Target, a CHAP domain-containing protein from Pseudomonadota: MPYVSGNYMHNRAAPPGLWACAPGSTMSPSDNPPTGQKTGYRHCCGQPASYVQTVCPNLPASAFWQRGAAVRGNTALPPGTVIATFDAQGHYQGHVAIFVCQSSDGIHVYDQDVALPKPKPVGPRLLPWGAAEHASNGDRFYVVE

Starting design, a 94-residue helical minibinder: SEEEEIERLFERLLSLYRSEELKRFLREKLEESLRRVEEGVGRGFDEEDIARMLDELMEEFKRRFPGYDTQEVDDAFFYLLVRKLEMLRRRRAQ

The two are predicted to dock like this:
């Protein structure tokens, strides 16, 4: 069964423009890119999965995610659907995001990622078709089940 | 049952690894951790206590298996133990 967030644009623990932490953290969203202990253990502020788990609390730990249907060309996906990249063995590897829609350019998502060369807080992003990096290539995204 | 679901999810975690020594370690520790949650729920054992218990476990994990990433195991264990805790809370509320 897919996981779908109904409030990803309005969740107070992960407001667009700010940096969100994992659900188990007591830290508030922040204007500044998280550093040090904030990016690690229990807080995981700025990690892709932290945002998605915060706006979709039914989503389990990433070790338990299963690769579902491919996103590209799938017209049945509601906005808010959790999508991710997986390795050849079917385990989560790379990136996870909230699906908004798709176009001829790629997948439009909401995500966060402090590890990007230009760190990106919660907000919209395009995952282009055919991008060189596995974690940014729209063709590599599948529904998380 | 919730216990069967925890076991199913744990087997999926173990499928990430090939080392039988590591798999035995993780199973032993999960069983030990589940017992500690079950024994502690009546005394108010909570999610913060689970986190502290896992801090100790992850330090032991780093020492014994230094080539492995601890975050994925820690996240998985935390998820499973919180599920167990929530189940026990529901049973006690009846």
């Amino acid at each position: 069964m897919p996981y779908v967030s109904g409030n990803y644009m309005h969740n107070r623990a992960a407001p667009p423009g700010l940096w969100a932490c994992a659900p188990g953290s007591t830290m508030s969203p922040s204007d500044n890119p998280p550093t040090g202990q904030k990016t690690g253990y229990r807080h995981c502020c700025g990690q892709p999965a932290s945002y998605v788990q915060t706006v979709c609390p039914n989503l389990p730990a990433s070790a338990f995610w299963q690769r579902g249907a491919a996103v590209r060309g799938n017209t049945a996906l509601p906005p808010g659907t959790v999508i991710a990249t997986f390795d050849a063995q079917g385990h989560y590897q790379g990136h996870v995001a909230i699906f908004v829609c798709q176009s001829s350019d790629g997948i439009h998502v909401y995500d966060q990622d402090v590890a990007l060369p230009k760190p990106k807080p919660v907000g919209p992003r395009l995952l282009p078709w055919g991008a060189a990096e596995h974690a940014s290539n729209g063709d590599r995204f599948y529904v998380v089940e | 049952s919730e216990e069967e679901e925890i076991e199913r999810l744990f087997e999926r975690l173990l499928s990430l690894y090939r080392s039988e020594e590591l798999k035995r370690f993780l199973r032993e520790k999960l069983e030990e951790s589940l017992r500690r949650v079950e024994e502690g729920v009546g005394r108010g054992f909570d999610e913060e206590d689970i986190a502290r218990m896992l801090d100790e476990l992850m330090e032991e994990f780093k020492r014994r298996f230094p080539g492995y990433d601890t975050q994925e195991v820690d996240d998985a264990f935390f998820y499973l133990l919180v599920r167990k805790l929530e189940m026990l809370r529901r049973r006690r509320a009846q």

The site consists mostly of loops and short helical stretches. On one side, target Phe64 is surrounded by binder Leu9 and Arg12 (helix 1) and Ala76, Tyr79 and Leu80 (helix 4). On the other, target Tyr41 and Arg42 meet binder Ala51 and Asp55 (helix 3) and Asp74 (helix 4). Below, residues belong to the binder unless marked as the target's.

All structures and outcomes here are computed predictions, so real binding may differ. Each candidate modifies the current lead, initially the starting design, and is compared with it.

Problem: Say whether L9I + A51M + L54M hurts or helps predicted binding.

Solution: It hurts greatly. Leu9 lay against target Phe64, while Ala51 and, marginally, Leu54 met target Arg42. The candidate has no reliable bound arrangement, and no single mutation can be blamed.

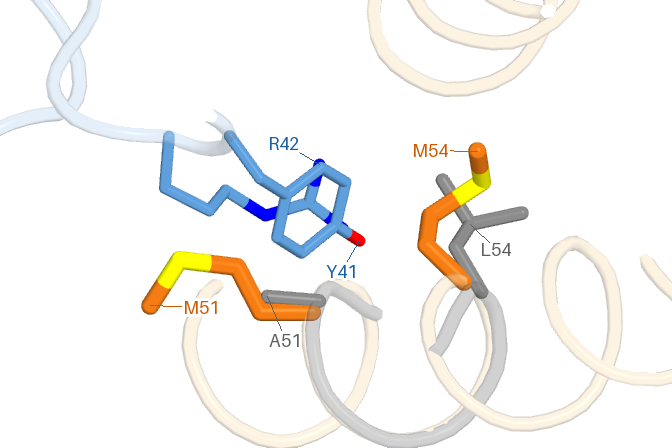
A51M + L54M overlaid on the earlier pose near target Tyr41 and Arg42, with old side chains gray, new ones orange and target residues blue. Here and below, any dashes link polar atoms that lie close in one sampled model; the text follows the consensus of the predictions, so the two can differ.

Problem: True or false: R12Q + D55F + Y79M would cost the binder some binding.

Solution: True, a large loss is predicted. Arg12 hydrogen-bonded to the backbone of target Trp65 and Gly90, Asp55 bonded to target Tyr41, and Tyr79 covered target Pro60 and Phe64. With both sides altered, the binder cannot be placed confidently.

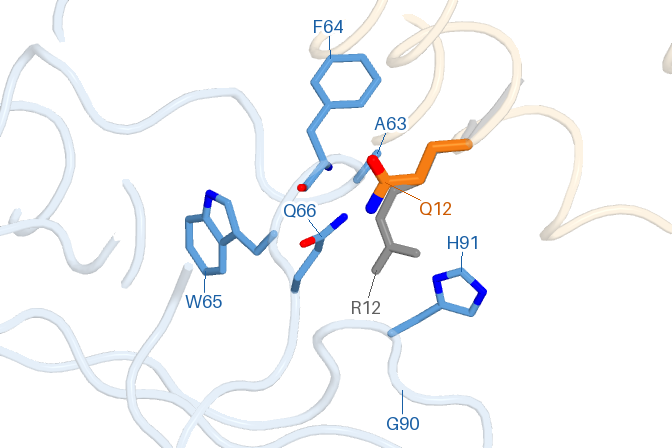
R12Q overlaid on the earlier pose near target Phe64, Trp65 and Gly90.

Problem: Is this binder improved by R12L + L16F + D74S?

Solution: It appears not; modelled binding worsens sharply, and the pose is uncertain. Leucine cannot make Arg12's hydrogen bonds, serine cannot make Asp74's salt bridge to target Arg42, and phenylalanine adds bulk where Leu16 (helix 1) met target His91.

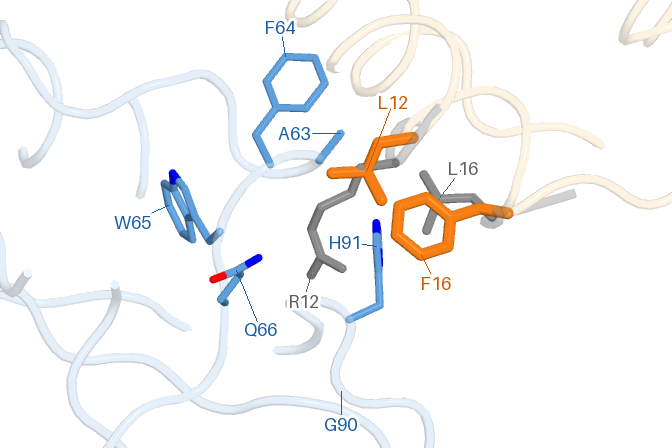
R12L + L16F near target Phe64, Gly90 and His91.

Problem: Does R12L + D55P + L80V hurt or help?

Solution: It hurts predicted binding badly, leaving no dependable pose. The hydrogen-bonding groups of Arg12 and Asp55 are removed, and Leu80, which touched target Phe64, is shortened. Proline may also distort helix 3.

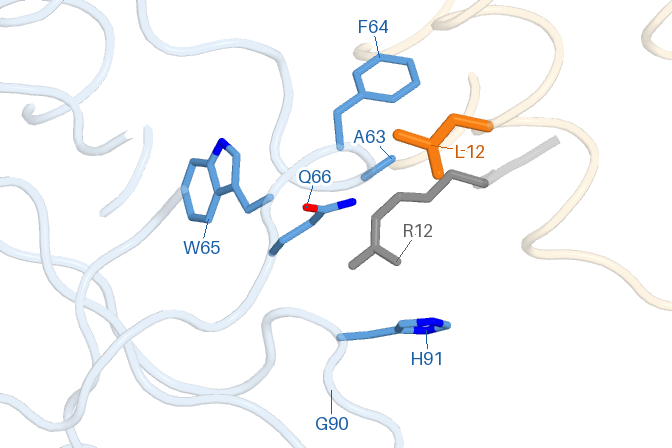
R12L beside target Phe64, Trp65 and Gly90.

Problem: True or false: F78Y would weaken binding.

Solution: False; it gains predicted binding and becomes the current lead. Phe78 (helix 4) only grazed target Arg42, and tyrosine finds no stable partner. Gln71, on the same helix, newly touches target His43, but the contacts do not clearly explain the gain.

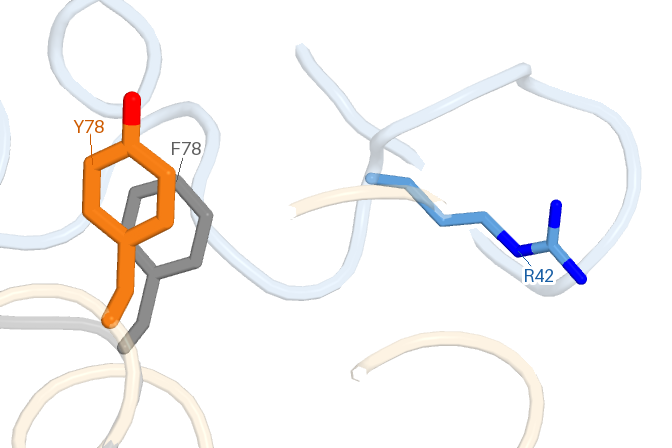
F78Y near target Arg42.

Problem: Is the binder improved by L9R + L16H + D75E?

Solution: It appears so, by a large predicted margin, and all three mutations are kept. Arg9 adds target Pro60 to its position's contacts, and His16 adds target Ala63. Asp75 (helix 4) merely brushed target Ala61, whereas Glu75 lies against target Tyr41, Ala61 and Ser62 and hydrogen-bonds to target Gln53 and Ser62, including the latter's backbone. Its extra methylene plausibly brings the carboxylate within reach, though the credit cannot be divided.

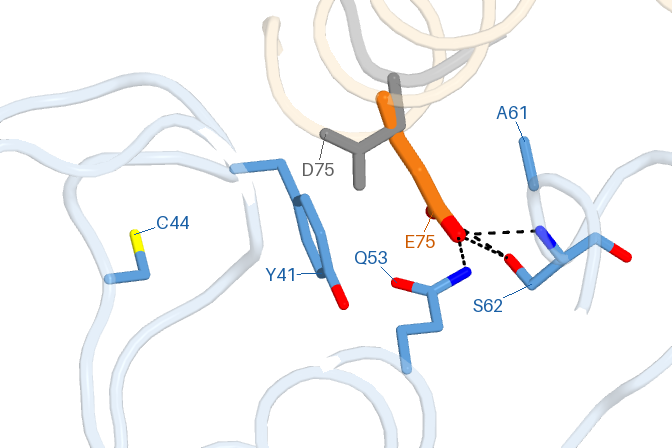
D75E among target Tyr41, Gln53, Ala61 and Ser62.

Problem: Say whether E75Y + A76I + Y78M hurts or helps.

Solution: It hurts modelled binding severely, and no trustworthy complex emerges. Glu75's carboxylate disappears, isoleucine may crowd target Phe64, and methionine replaces a ring that in the current lead rests on target Pro23, Gly24 and Arg42.

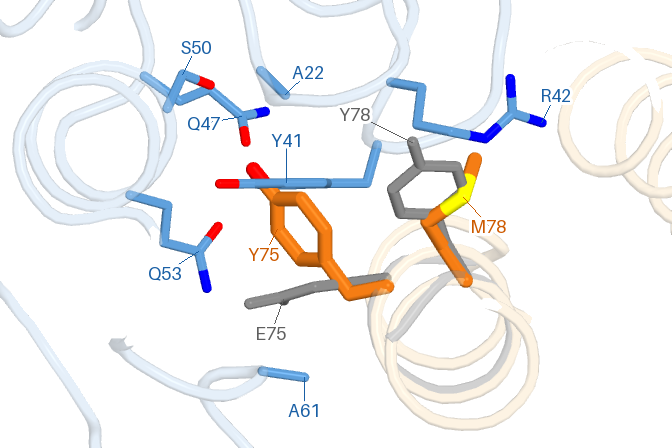
E75Y + Y78M overlaid on the earlier pose near target Tyr41, Arg42 and Gln53.

Problem: True or false: E75W would cost some binding.

Solution: True, predicted binding falls. Tryptophan touches target Ala22, Cys44, Ala49, Ser50 and Gln53 but forfeits glutamate's hydrogen bonds. Asp55 also loses a bond to target His43. Bulk apparently cannot replace well-placed polar contacts here.

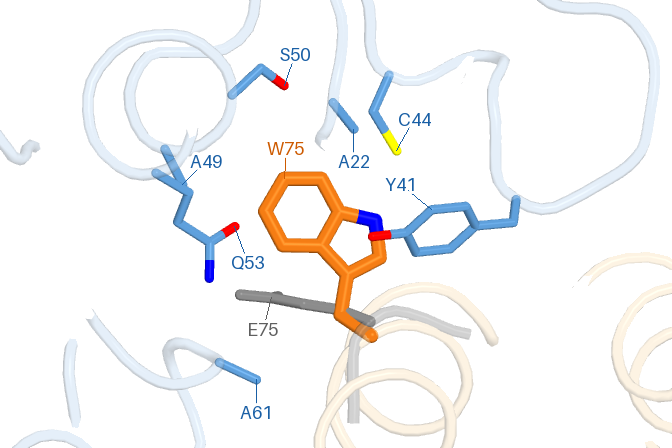
E75W among target Ala22, Cys44, Ser50 and Gln53.

Problem: Do R9L + D74S + E75D improve the binder?

Solution: It appears not; computed binding is much worse. Leu9 keeps target Phe64 but loses target Pro60. Ser74 gives up bonds to the backbone of target Tyr41 and Arg42, along with the salt bridge. Asp75 retains glutamate's charge without its hydrogen bonds, suggesting that length matters. New contacts elsewhere do not compensate.

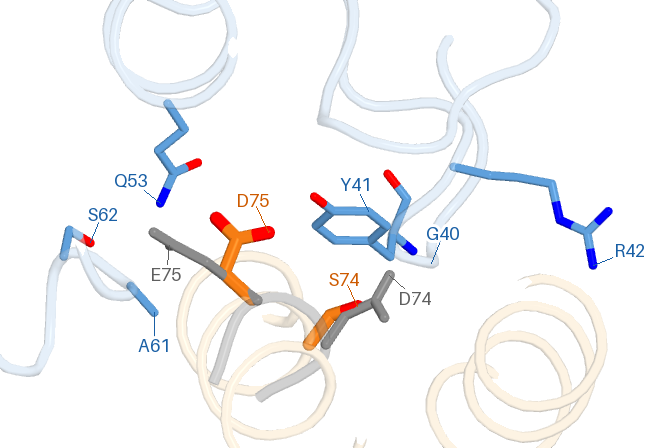
D74S + E75D near target Tyr41, Arg42, Gln53 and Ser62.

Problem: Say whether K62T hurts or helps.

Solution: It hurts predicted binding. Lys62 (helix 3) hydrogen-bonded to target Thr39, while threonine makes no lasting contact, probably because it is too short.

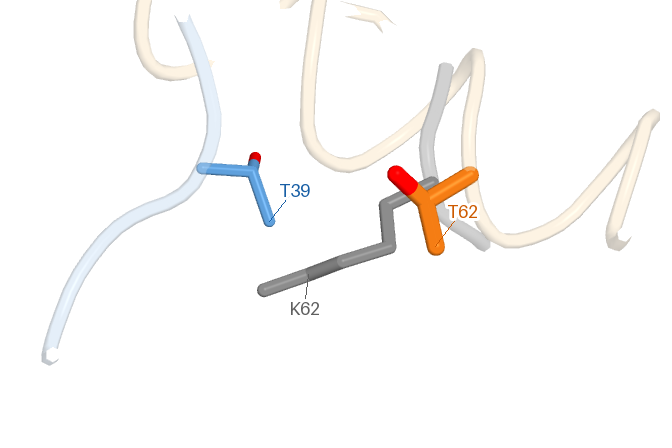
K62T near target Thr39.

Problem: True or false: R9M + D55L + A76K would weaken binding.

Solution: True, a steep loss is expected, with no credible placement. Methionine removes Arg9's charge, and leucine cannot reproduce Asp55's salt bridge to target Arg42 or its bond to target His43. Lysine brings length and charge where little Ala76 met target Phe64.

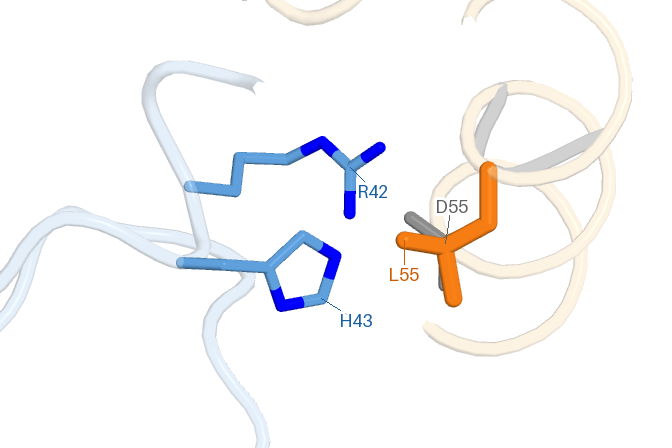
D55L overlaid on the earlier pose near target Arg42 and His43.

Problem: Is the binder improved by H16I?

Solution: It appears not; predicted binding worsens greatly. His16 nestled against target Ala63 and His91, which isoleucine scarcely reaches, and Glu72 (helix 4) also leaves target Ala63. A flat, polar ring seems to fit here better than a branched hydrocarbon.

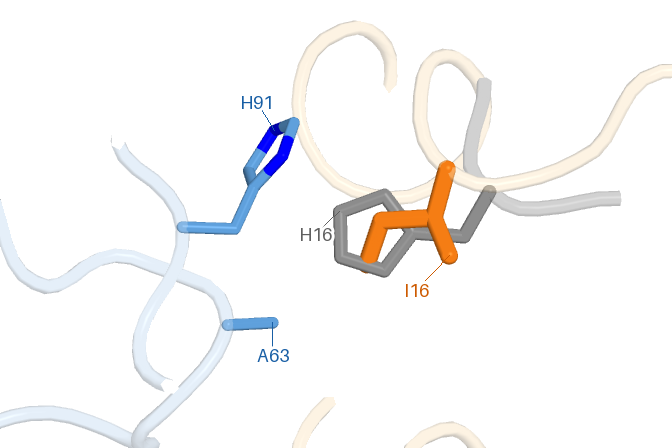
H16I beside target Ala63 and His91.

Problem: Does L54V + K62R + Y78I hurt or help?

Solution: It hurts computed binding heavily. Val54 loses a faint contact with target Arg42, and Arg62 misses the bond to target Thr39, so length and charge alone seem insufficient there. Ile78 touches target Tyr41 instead of tyrosine's partners, while Ala51, Asp55 and Asp74 lose hydrogen bonds to that target loop.

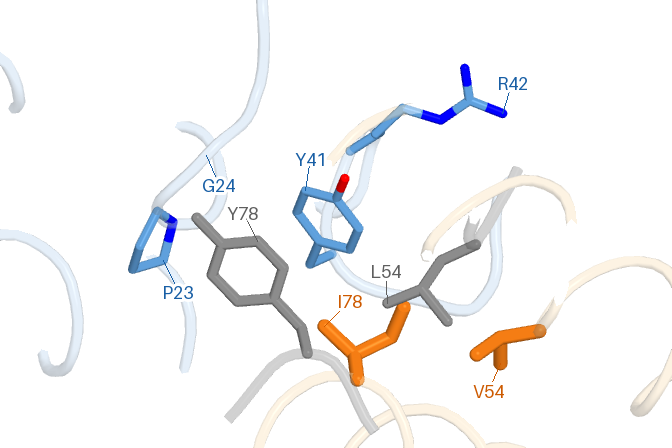
L54V + Y78I near target Pro23, Gly24, Tyr41 and Arg42.

Problem: True or false: R9I + L54Q + E59N would cost some binding.

Solution: True, much predicted binding is lost, and the pose is unresolved. Arg9 spanned target Pro60 and Phe64, whereas Leu54 and Glu59 (helix 3) hardly met the target. Branched isoleucine may fit poorly, or glutamine may disturb the binder's own packing; the contacts cannot decide.

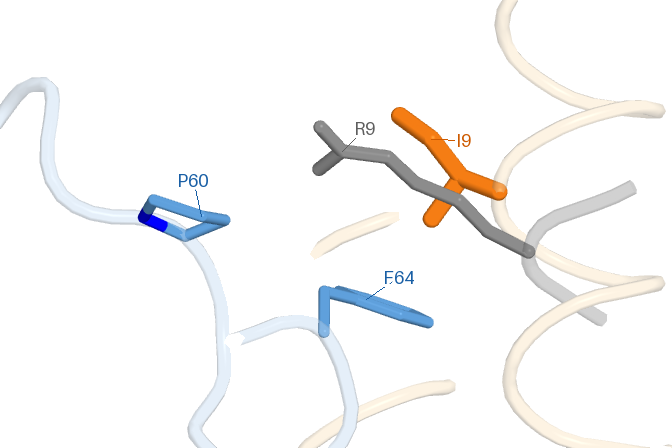
R9I beside target Pro60 and Phe64.

Problem: Is the binder improved by E75Y + A76W + Y79L?

Solution: It appears not; modelled binding drops sharply, without a convincing complex. Glu75's carboxylate is gone, tryptophan may be too large beside target Phe64, and leucine replaces the ring covering target Pro60, Ala61 and Phe64.

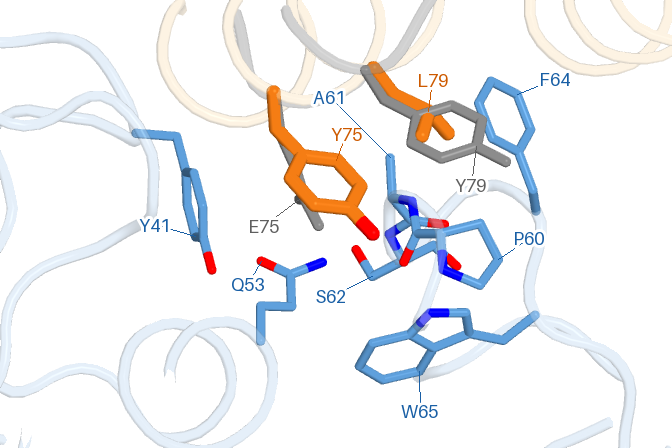
E75Y + Y79L overlaid on the earlier pose near target Gln53, Pro60, Ser62 and Phe64.

Problem: Say whether R9A + R12A + A51S hurts or helps.

Solution: It hurts predicted binding. Ala9 still touches target Phe64 but not target Pro60, and Ala12 drops contacts that are already faint in the current lead. Ser51 preserves the backbone bond to target Arg42, although Asp74 loses its hydrogen bond to that residue. Reduced coverage by helix 1 may contribute.

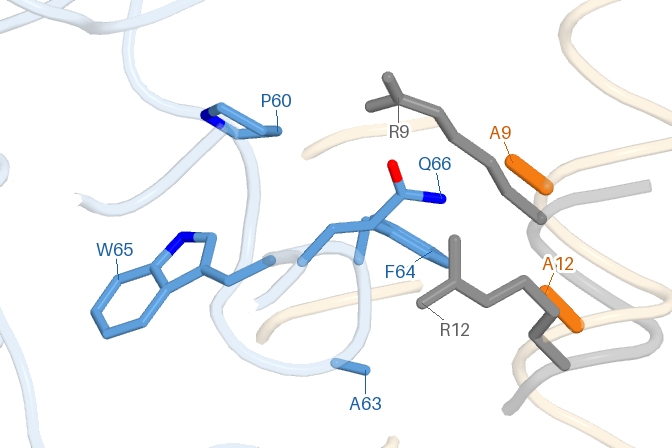
R9A + R12A near target Pro60, Phe64 and Trp65.

Problem: True or false: H16I + K62N + D74F would weaken binding.

Solution: True, the computed loss is large. H16I is already harmful alone, and Asn62 loses target Thr39. Phe74 lies against target Tyr41 and Arg42 without aspartate's polar bonds. Extra contacts from Asp55, Met58 and Thr70 to target Tyr41 do not make up the difference.

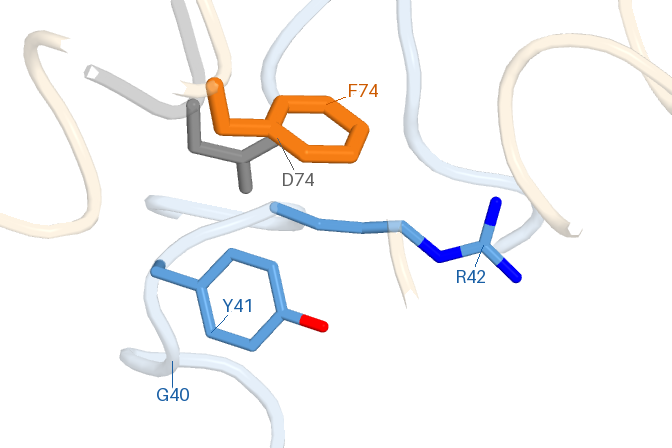
D74F beside target Gly40, Tyr41 and Arg42.

Problem: Do K62G + D74R + E75D improve the binder?

Solution: It appears not; predicted binding is far weaker and the placement unreliable. Glycine removes the side chain that reached target Thr39, Arg74 may repel target Arg42, and Asp75 probably falls short of target Gln53 and Ser62.

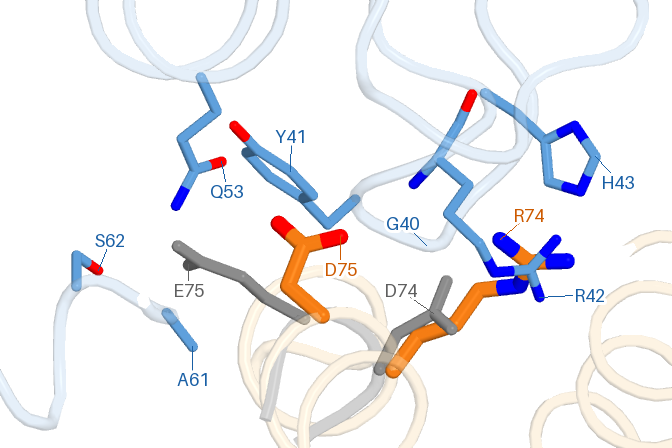
D74R + E75D overlaid on the earlier pose near target Arg42, Gln53 and Ser62.

Problem: Say whether E47K + A51G + E72L hurts or helps.

Solution: It helps predicted binding, and the candidate becomes the current lead. Position 47 (helix 3) has no stable target contact before or after, Gly51 loses the backbone bond to target Arg42, and Leu72 keeps touching target Ala63, whose methyl group may prefer a nonpolar neighbour. Elsewhere, new hydrogen bonds join Ser15 to target His91 and His16 to the backbone of target Ala63. No mutation can be credited individually.

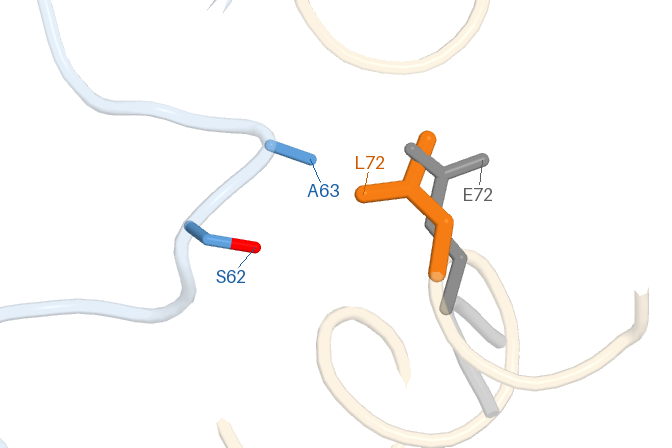
E72L beside target Ser62 and Ala63.

The best design overall carries L9R + L16H + E47K + A51G + E72L + D75E + F78Y and is predicted to bind far better than the start, with a confidently modelled interface.

Its sequence: SEEEEIERRFERLLSHYRSEELKRFLREKLEESLRRVEEGVGRGFDKEDIGRMLDELMEEFKRRFPGYDTQLVDEAFYYLLVRKLEMLRRRRAQ

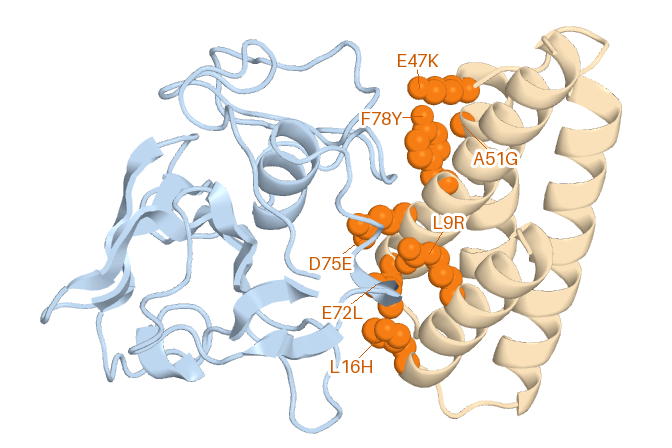
The final complex, with the target pale blue, the binder pale orange and side chains that differ from the start as orange spheres.

The predictions favor a binder that wraps target Phe64 with Arg9, Arg12, a small Ala76, aromatic Tyr79 and Leu80, although these positions change only in combinations. Beside that patch, they favor histidine at 16 against target Ala63 and His91, and they accommodate leucine at 72.

The polar side appears to need precise reach: glutamate at 75 for target Gln53 and Ser62, aspartate at 74 for the backbone around target Tyr41, and lysine at 62 for target Thr39. Tyrosine is preferred to phenylalanine at 78, near target Arg42.

Single mutations argue most directly against isoleucine at 16, threonine at 62 and tryptophan at 75. Combined mutations also caution against enlarging Ala76, shortening Glu75 or removing the acids at 55 and 74. Trading hydrogen-bonding side chains for hydrophobic bulk is repeatedly predicted to weaken binding to this target.